# Mutating a minibinder against NsrR

The target is the HTH-type transcriptional repressor NsrR from Oscillibacter.

Target sequence: MLLTKETDYALRILRVLADEERATAAQLAQGEQIPQQFAYKILKKLEKGGIVRILRGADGGYILAAKLEQVSLFRLMQVMEEDSFISPCMNPDYQCPWCKAHGNTVCRAHINLTSIQKKLDQELEAHSLQEILFDG

Starting binder sequence: SPGKSIVYGMSDEELKELVKEKAGDSEDARIAVQQLINAKELALKGGPEHASYRMVFAKDAIMLFEKLGQPEFVEAAKVVLNAQ

Here is the predicted structure of the unmutated complex.
Amino acid sequence: MLLTKETDYALRILRVLADEERATAAQLAQGEQIPQQFAYKILKKLEKGGIVRILRGADGGYILAAKLEQVSLFRLMQVMEEDSFISPCMNPDYQCPWCKAHGNTVCRAHINLTSIQKKLDQELEAHSLQEILFDG
Amino acid sequence: SPGKSIVYGMSDEELKELVKEKAGDSEDARIAVQQLINAKELALKGGPEHASYRMVFAKDAIMLFEKLGQPEFVEAAKVVLNAQ
Repeated sequence: MLLTKETDYALRILRVLADEERATAAQLAQGEQIPQQFAYKILKKLEKGGIVRILRGADGGYILAAKLEQVSLFRLMQVMEEDSFISPCMNPDYQCPWCKAHGNTVCRAHINLTSIQKKLDQELEAHSLQEILFDG
Repeated sequence: SPGKSIVYGMSDEELKELVKEKAGDSEDARIAVQQLINAKELALKGGPEHASYRMVFAKDAIMLFEKLGQPEFVEAAKVVLNAQ
């Protein structure tokens, strides 16, 4: 699945933080029916990616650190450590056995898939989290 | 860096015409320059989220320009491959 369950939960968390400005991990887990260990894991990734910030103190919790209209779905996937690769050969570290066996022959399928991959990535980048969560 | 590669100093259309002049109008040459342009686009956007796809496009361009015997364009593609 291109968008994992973790990314779906991340969208739910960000919607809550946009509406309520602040929530603890426990409040997010309970309110969005997210297992608490997943809520902590997701919030850690979002904080590392600069999308949320933790507040210290007795009244702590998480708040948005980025404007959702400035965060694309593509950026969120990167923050959640997900790729959008439609084929293994879209990964630059992939060593294709067919190409290796054929003396670095140009793989037509790879080339055509890179064109499709570019269009997919452009579409993912064209939509902000603000649009995804609140428009329409 | 030894200054900007020819890839950054030219428009996409100028680059396509230069490759056509130097390497011919074969399908391999057209694909090579398009992959170089795609890599350039991502290099100009920057950021870690574009690095993997930039590298795929740049590596495709390197392989094709090597096949076409075009070392100048191989070096241009390597500059884009190593962009940040």

All structures and binding outcomes here are computed predictions, not measurements.

## Step 1: Met55Lys

The calculation is indifferent to Met55Lys, so the starting binder remains the reference, the best design so far on which each step builds. Both side chains reach from binder helix 3 to target Pro92, and lysine's methylene groups can plausibly stand in for methionine.

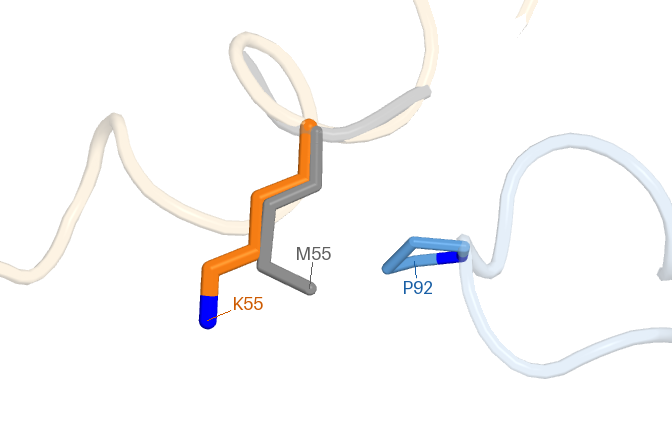
Met55Lys beside target Pro92, with the old side chain in gray, the new one in orange and the target in blue. Dashes in these pictures mark polar contacts in a single prediction; the text goes by what most predictions agree on, which may be fewer bonds.

## Step 2: Val56Ser

Val56Ser is strongly disfavored and is dropped. In the reference, this helix 3 valine rests against target Met90 and Pro92, whereas the mutant yields no reliable complex. Serine is smaller and polar, probably a poor cover for that nonpolar patch.

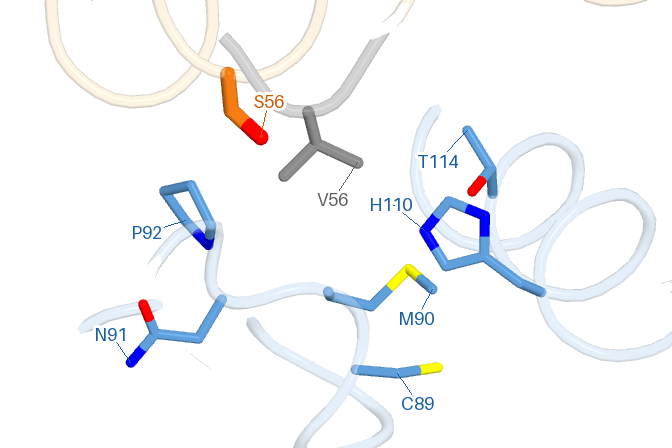
Val56Ser with target residues including Cys89, Met90 and Pro92.

## Step 3: Asp60Tyr

The calculation also heavily disfavors Asp60Tyr. The helix 3 aspartate hydrogen-bonds to target His110 and lies against Ile111. With tyrosine, the binder cannot be placed with confidence. A bulky ring may not fit where a short polar group does, and aspartate stays.

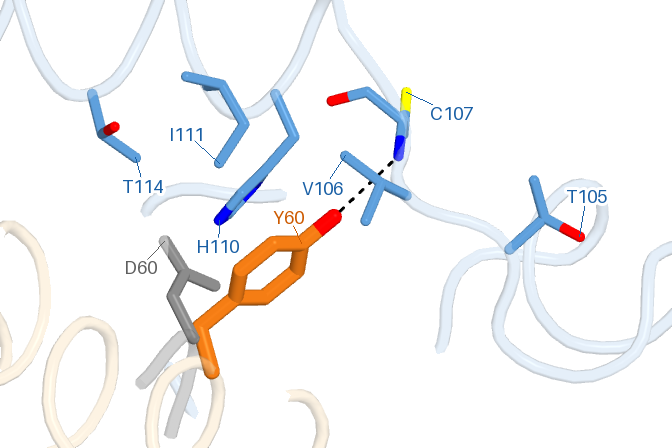
Asp60Tyr near target Val106, His110, Ile111 and Thr114.

## Step 4: Leu68Met

Leu68Met is neither favored nor disfavored, and is not kept. Neither side chain at this helix 3 position makes a consistent target contact, which fits the lack of effect.

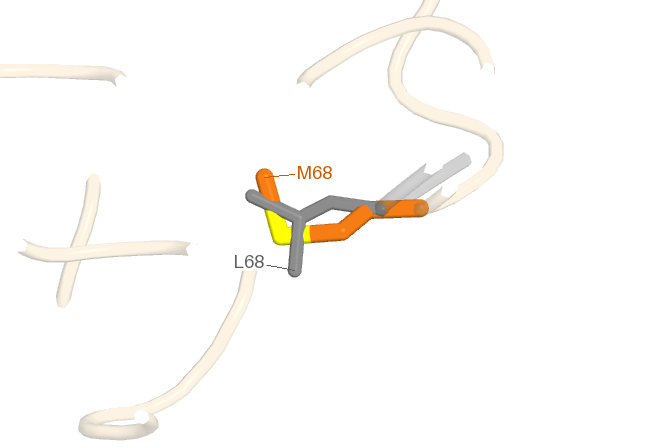
Leu68Met, with no target residue close enough to draw.

## Step 5: Ile31Leu + Glu49Lys

Together, Ile31Leu + Glu49Lys are disfavored, leaving the reference unchanged. Position 31, on helix 2, still meets target Ile111. On helix 3, Glu49 lies against target Phe74 and Gln78, while lysine keeps only Phe74. Reversing the charge near target Arg75 may also hurt, but the effects of the two mutations cannot be separated.

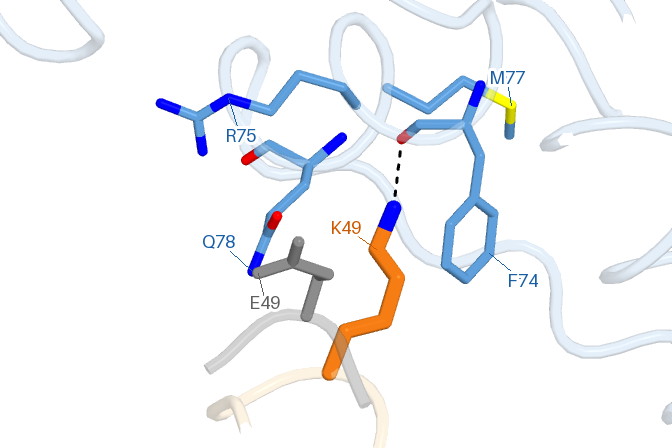
Glu49Lys with target Phe74, Arg75, Met77 and Gln78.

## Step 6: Glu41Asn + Ser52Trp

Glu41Asn + Ser52Trp is disfavored by a wide margin and discarded. Glu41 on helix 2 forms a salt bridge with target Lys118, and Ser52 on helix 3 sits against target Pro92. The double mutant has no dependable binding geometry. Crowding by tryptophan is a reasonable suspect, though the lost charge could contribute.

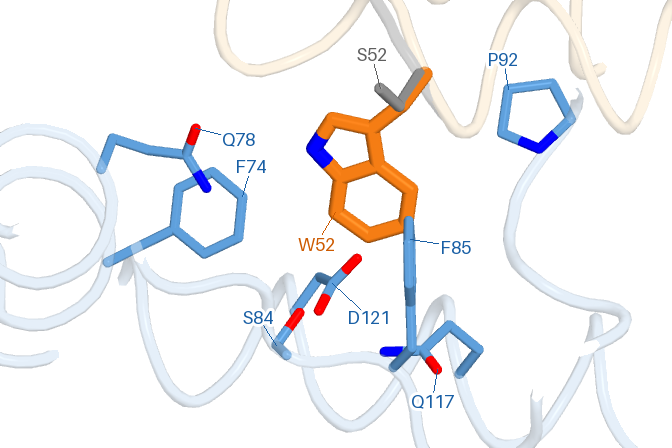
Ser52Trp among target residues including Phe74, Phe85 and Pro92.

## Step 7: His50Met + Leu64Asp

The calculation strongly disfavors His50Met + Leu64Asp, so neither is kept. Both sit on helix 3, where His50 hydrogen-bonds to target Glu125 and Leu64 contacts target Val106. No trustworthy complex emerges for the mutant. Losing the hydrogen bond, putting a charge beside valine, or both could be responsible.

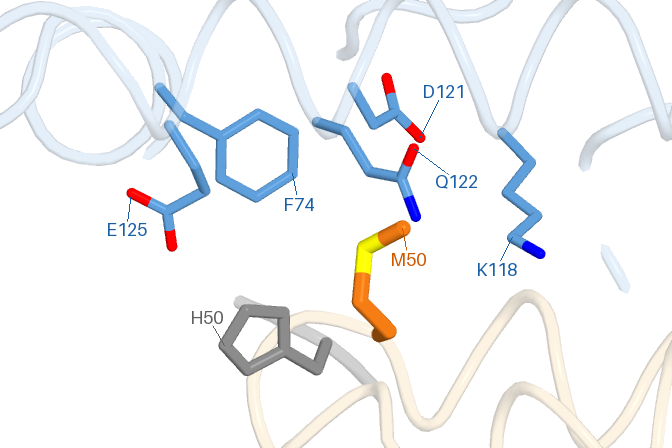
His50Met near target Phe74, Asp121 and Glu125.

## Step 8: Ile31Val

Ile31Val comes out level with the reference, which keeps its isoleucine. Valine is one carbon smaller but still reaches target Ile111, so a shorter branched hydrophobe appears sufficient here.

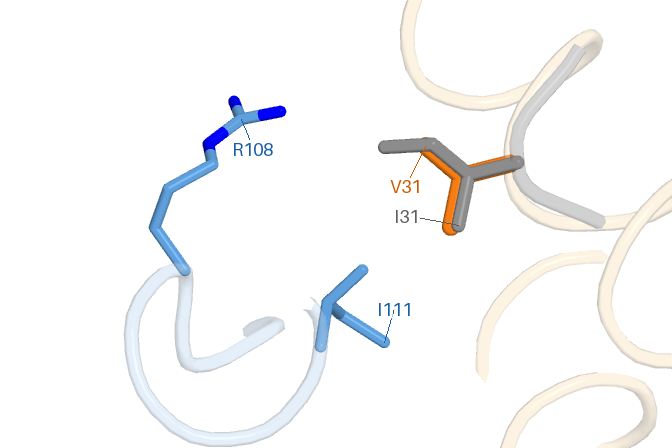
Ile31Val beside target Arg108 and Ile111.

## Step 9: Glu49Pro + Phe57Met

The helix 3 pair Glu49Pro + Phe57Met is disfavored and set aside. Methionine preserves the contact with target Thr114, but proline only grazes target Phe74 and Gln78, where glutamate sat snugly.

On helix 2, Asn38 no longer lies against target Lys118, and Lys45 loses its salt bridge to target Glu125. This suggests a shift in how the binder sits, which either mutation could cause.

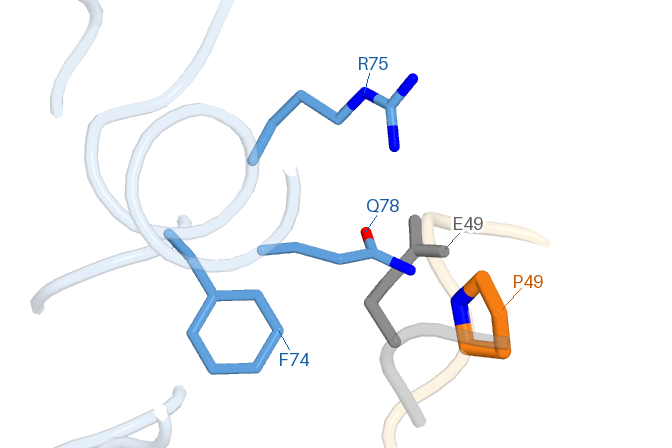
Glu49Pro with target Phe74, Arg75 and Gln78.

## Step 10: Asn38Glu

Asn38Glu is disfavored by the calculation and goes no further. This helix 2 position stays against target Lys118 and trades a hydrogen bond for a salt bridge. That looks attractive, so the contacts do not explain the result. Repulsion from the binder's own Glu41, one turn away, is a possibility.

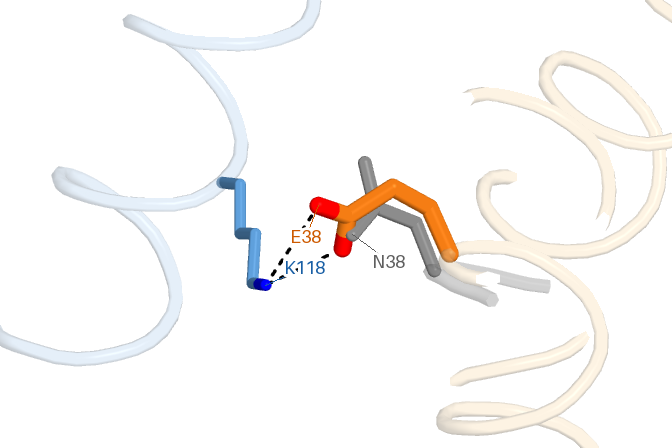
Asn38Glu beside target Lys118.

## Step 11: Met63Phe + Leu64Ile

Met63Phe + Leu64Ile is favored by the calculation and becomes the reference. On helix 3, Met63 only brushes target Asn104, whereas phenylalanine settles against target Thr105 and Val106. Position 64 retains its contact with Val106. The ring may cover this target loop more fully, although the gain belongs to the pair.

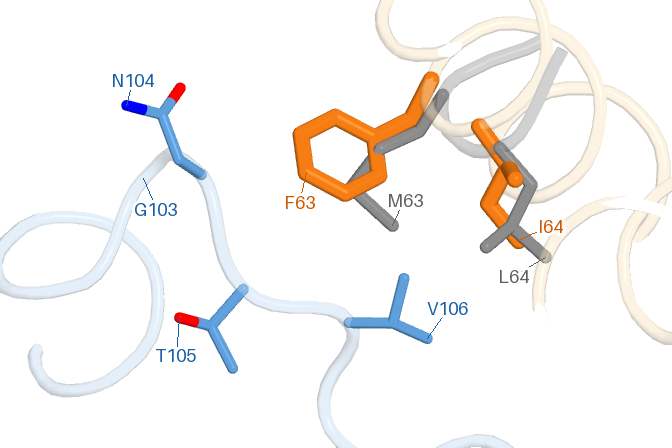
Met63Phe + Leu64Ile with target Gly103, Asn104, Thr105 and Val106.

## Step 12: Tyr53Leu

The calculation favors Tyr53Leu, which joins the reference. The helix 3 tyrosine contacts target Phe74, Phe85, Gln117 and Asp121, and hydrogen-bonds to target Ser84. Leucine instead lies against target Gln117 and Lys118.

Elsewhere, binder Glu49 comes near the like charge of target Glu125, and binder Asn38 loses its packing with Lys118. These contacts do not account for the gain. Perhaps the smaller side chain fits with less strain.

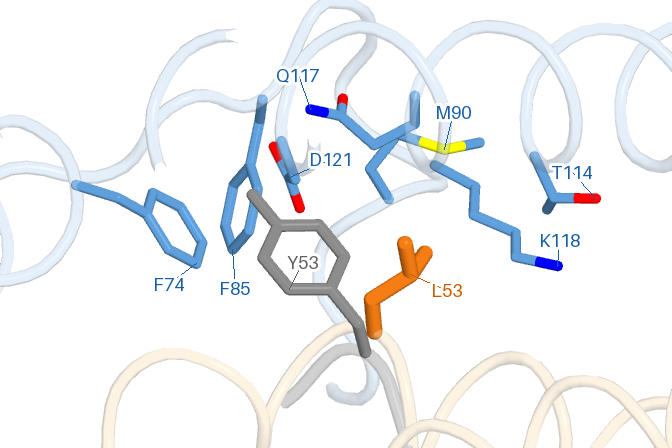
Tyr53Leu amid target Phe74, Phe85, Gln117, Lys118 and Asp121.

## Step 13: Met10Leu

Met10Leu makes no real difference to the calculation and is left out. The position lies in a binder loop, and neither residue holds a lasting contact with NsrR.

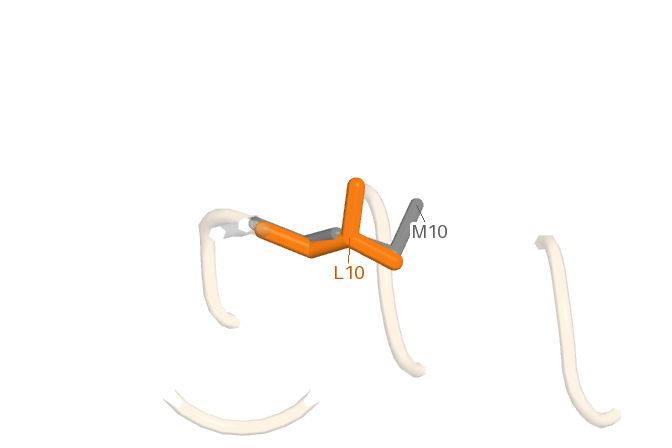
Met10Leu, with no target residue near enough to show.

## Step 14: Met55Lys

On the updated reference, Met55Lys is again neutral, and methionine remains. Either side chain touches target Pro92, supporting the idea that a flexible carbon chain serves here even with a charged tip.

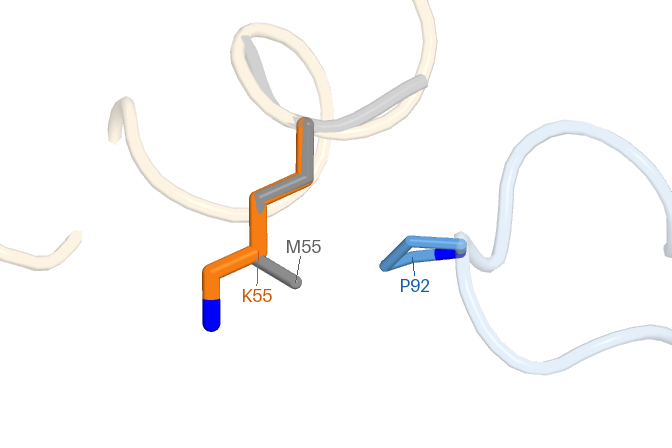
Met55Lys next to target Pro92.

## Step 15: Glu41Gln

The calculation shows no preference for Glu41Gln, so the reference stands. Glutamate makes a salt bridge to target Lys118 and a hydrogen bond to target Gln122, while glutamine simply hydrogen-bonds to Lys118. Binder Glu49 also loses a salt bridge to target Arg75. Neither ion pair seems essential in this design.

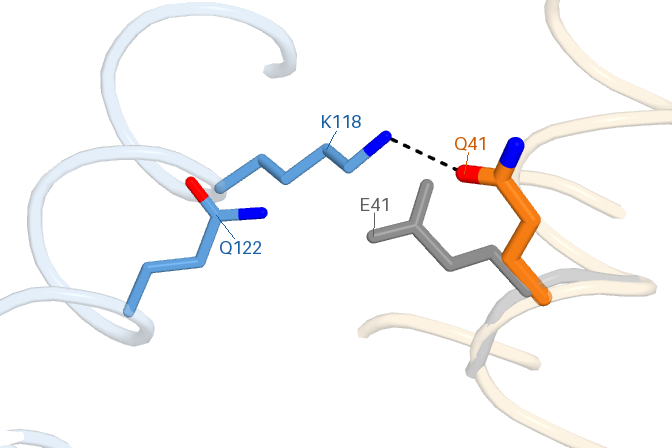
Glu41Gln with target Lys118 and Gln122.

## Step 16: Ile64Val

Ile64Val roughly ties with the reference and is not adopted. Isoleucine sits against target Val106, which the shorter valine scarcely reaches. Binder Phe63 also covers Val106 and may make the loss easy to absorb.

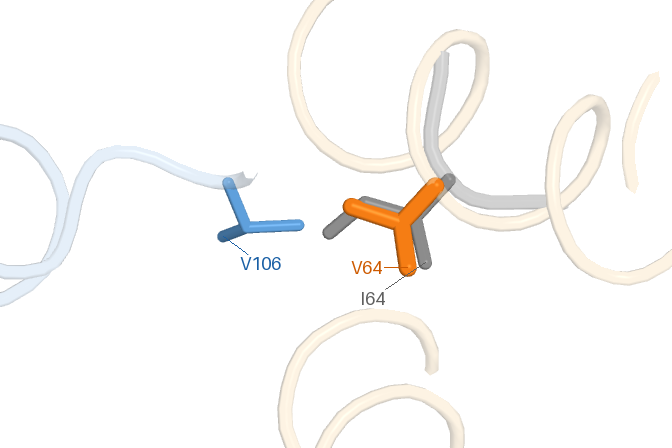
Ile64Val beside target Val106.

## Step 17: Val56Ala

Val56Ala is disfavored, and valine stays. Alanine makes only glancing contact with target Met90 and Pro92, and binder Ser52 loses touch with Pro92. Binder Lys59 gains packing against Pro92 and a salt bridge to target Asp93, apparently without making up the difference. Taken with Val56Ser, this suggests that lost bulk is costly and added polarity costlier still.

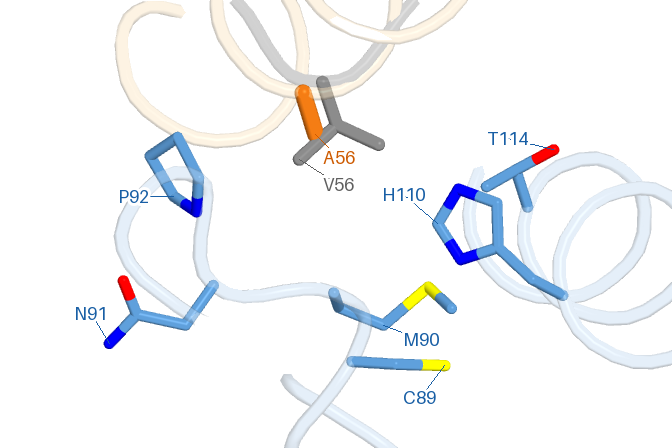
Val56Ala with target residues including Met90, Pro92 and His110.

## Step 18: Asn38Ala

Asn38Ala is neutral in the calculation and is not carried forward. Alanine gives up the hydrogen bond to target Lys118 and has no stable contact of its own. The bond therefore looks dispensable, and the penalty for Asn38Glu more likely comes from adding glutamate than from removing asparagine.

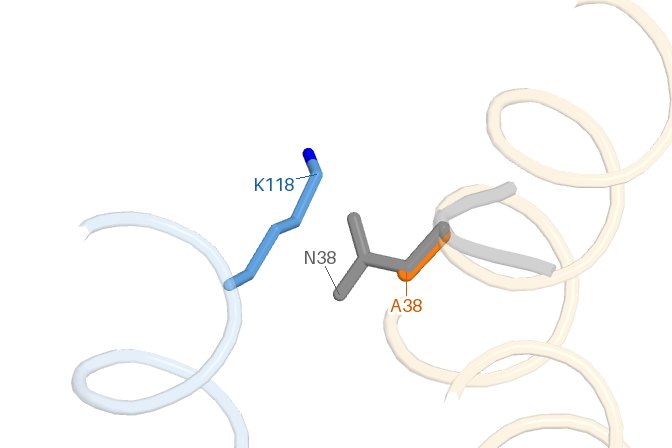
Asn38Ala near target Lys118.

## The final design

The best design carries Tyr53Leu + Met63Phe + Leu64Ile. The calculation strongly favors it over the start and predicts its interface with confidence.

Final binder sequence: SPGKSIVYGMSDEELKELVKEKAGDSEDARIAVQQLINAKELALKGGPEHASLRMVFAKDAIFIFEKLGQPEFVEAAKVVLNAQ

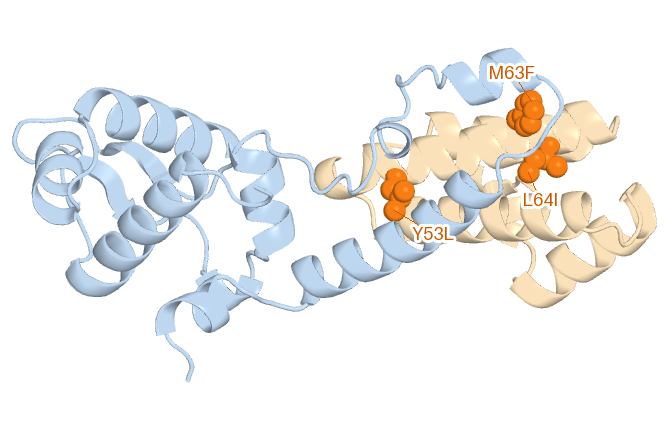
The final complex, with the target in pale blue, the binder in pale orange, and the side chains from Tyr53Leu + Met63Phe + Leu64Ile as orange spheres.

## What this target wants from a binder

Binder helix 3 carries most of the modelled interface. The predictions favor a nonpolar side chain at position 56 large enough to cover target Met90 and Pro92, with valine preferred to alanine or serine. They also favor Asp60, which hydrogen-bonds to target His110, over tyrosine. At binder position 53 they prefer leucine to tyrosine, and they favor Phe63 with Ile64 against the target loop around Val106.

Helix 2 adds a hydrophobe at position 31 for target Ile111, either isoleucine or valine. Its polar contacts with target Lys118 look adaptable, since Glu41Gln and Asn38Ala are each tolerated. Binder Glu27, Gln35 and Lys45 pair with target Arg108, Thr114 and Glu125 respectively, but their importance is untested.

The predictions argue against shrinking binder Val56, placing tyrosine at 60 or adding glutamate at 38. Four combinations are also disfavored, with the blame within each unresolved: Ile31Leu + Glu49Lys, Glu49Pro + Phe57Met and, more severely, Glu41Asn + Ser52Trp and His50Met + Leu64Asp. Overall, they favor well-sized nonpolar side chains along helix 3, with Asp60 preserved, over extra salt bridges.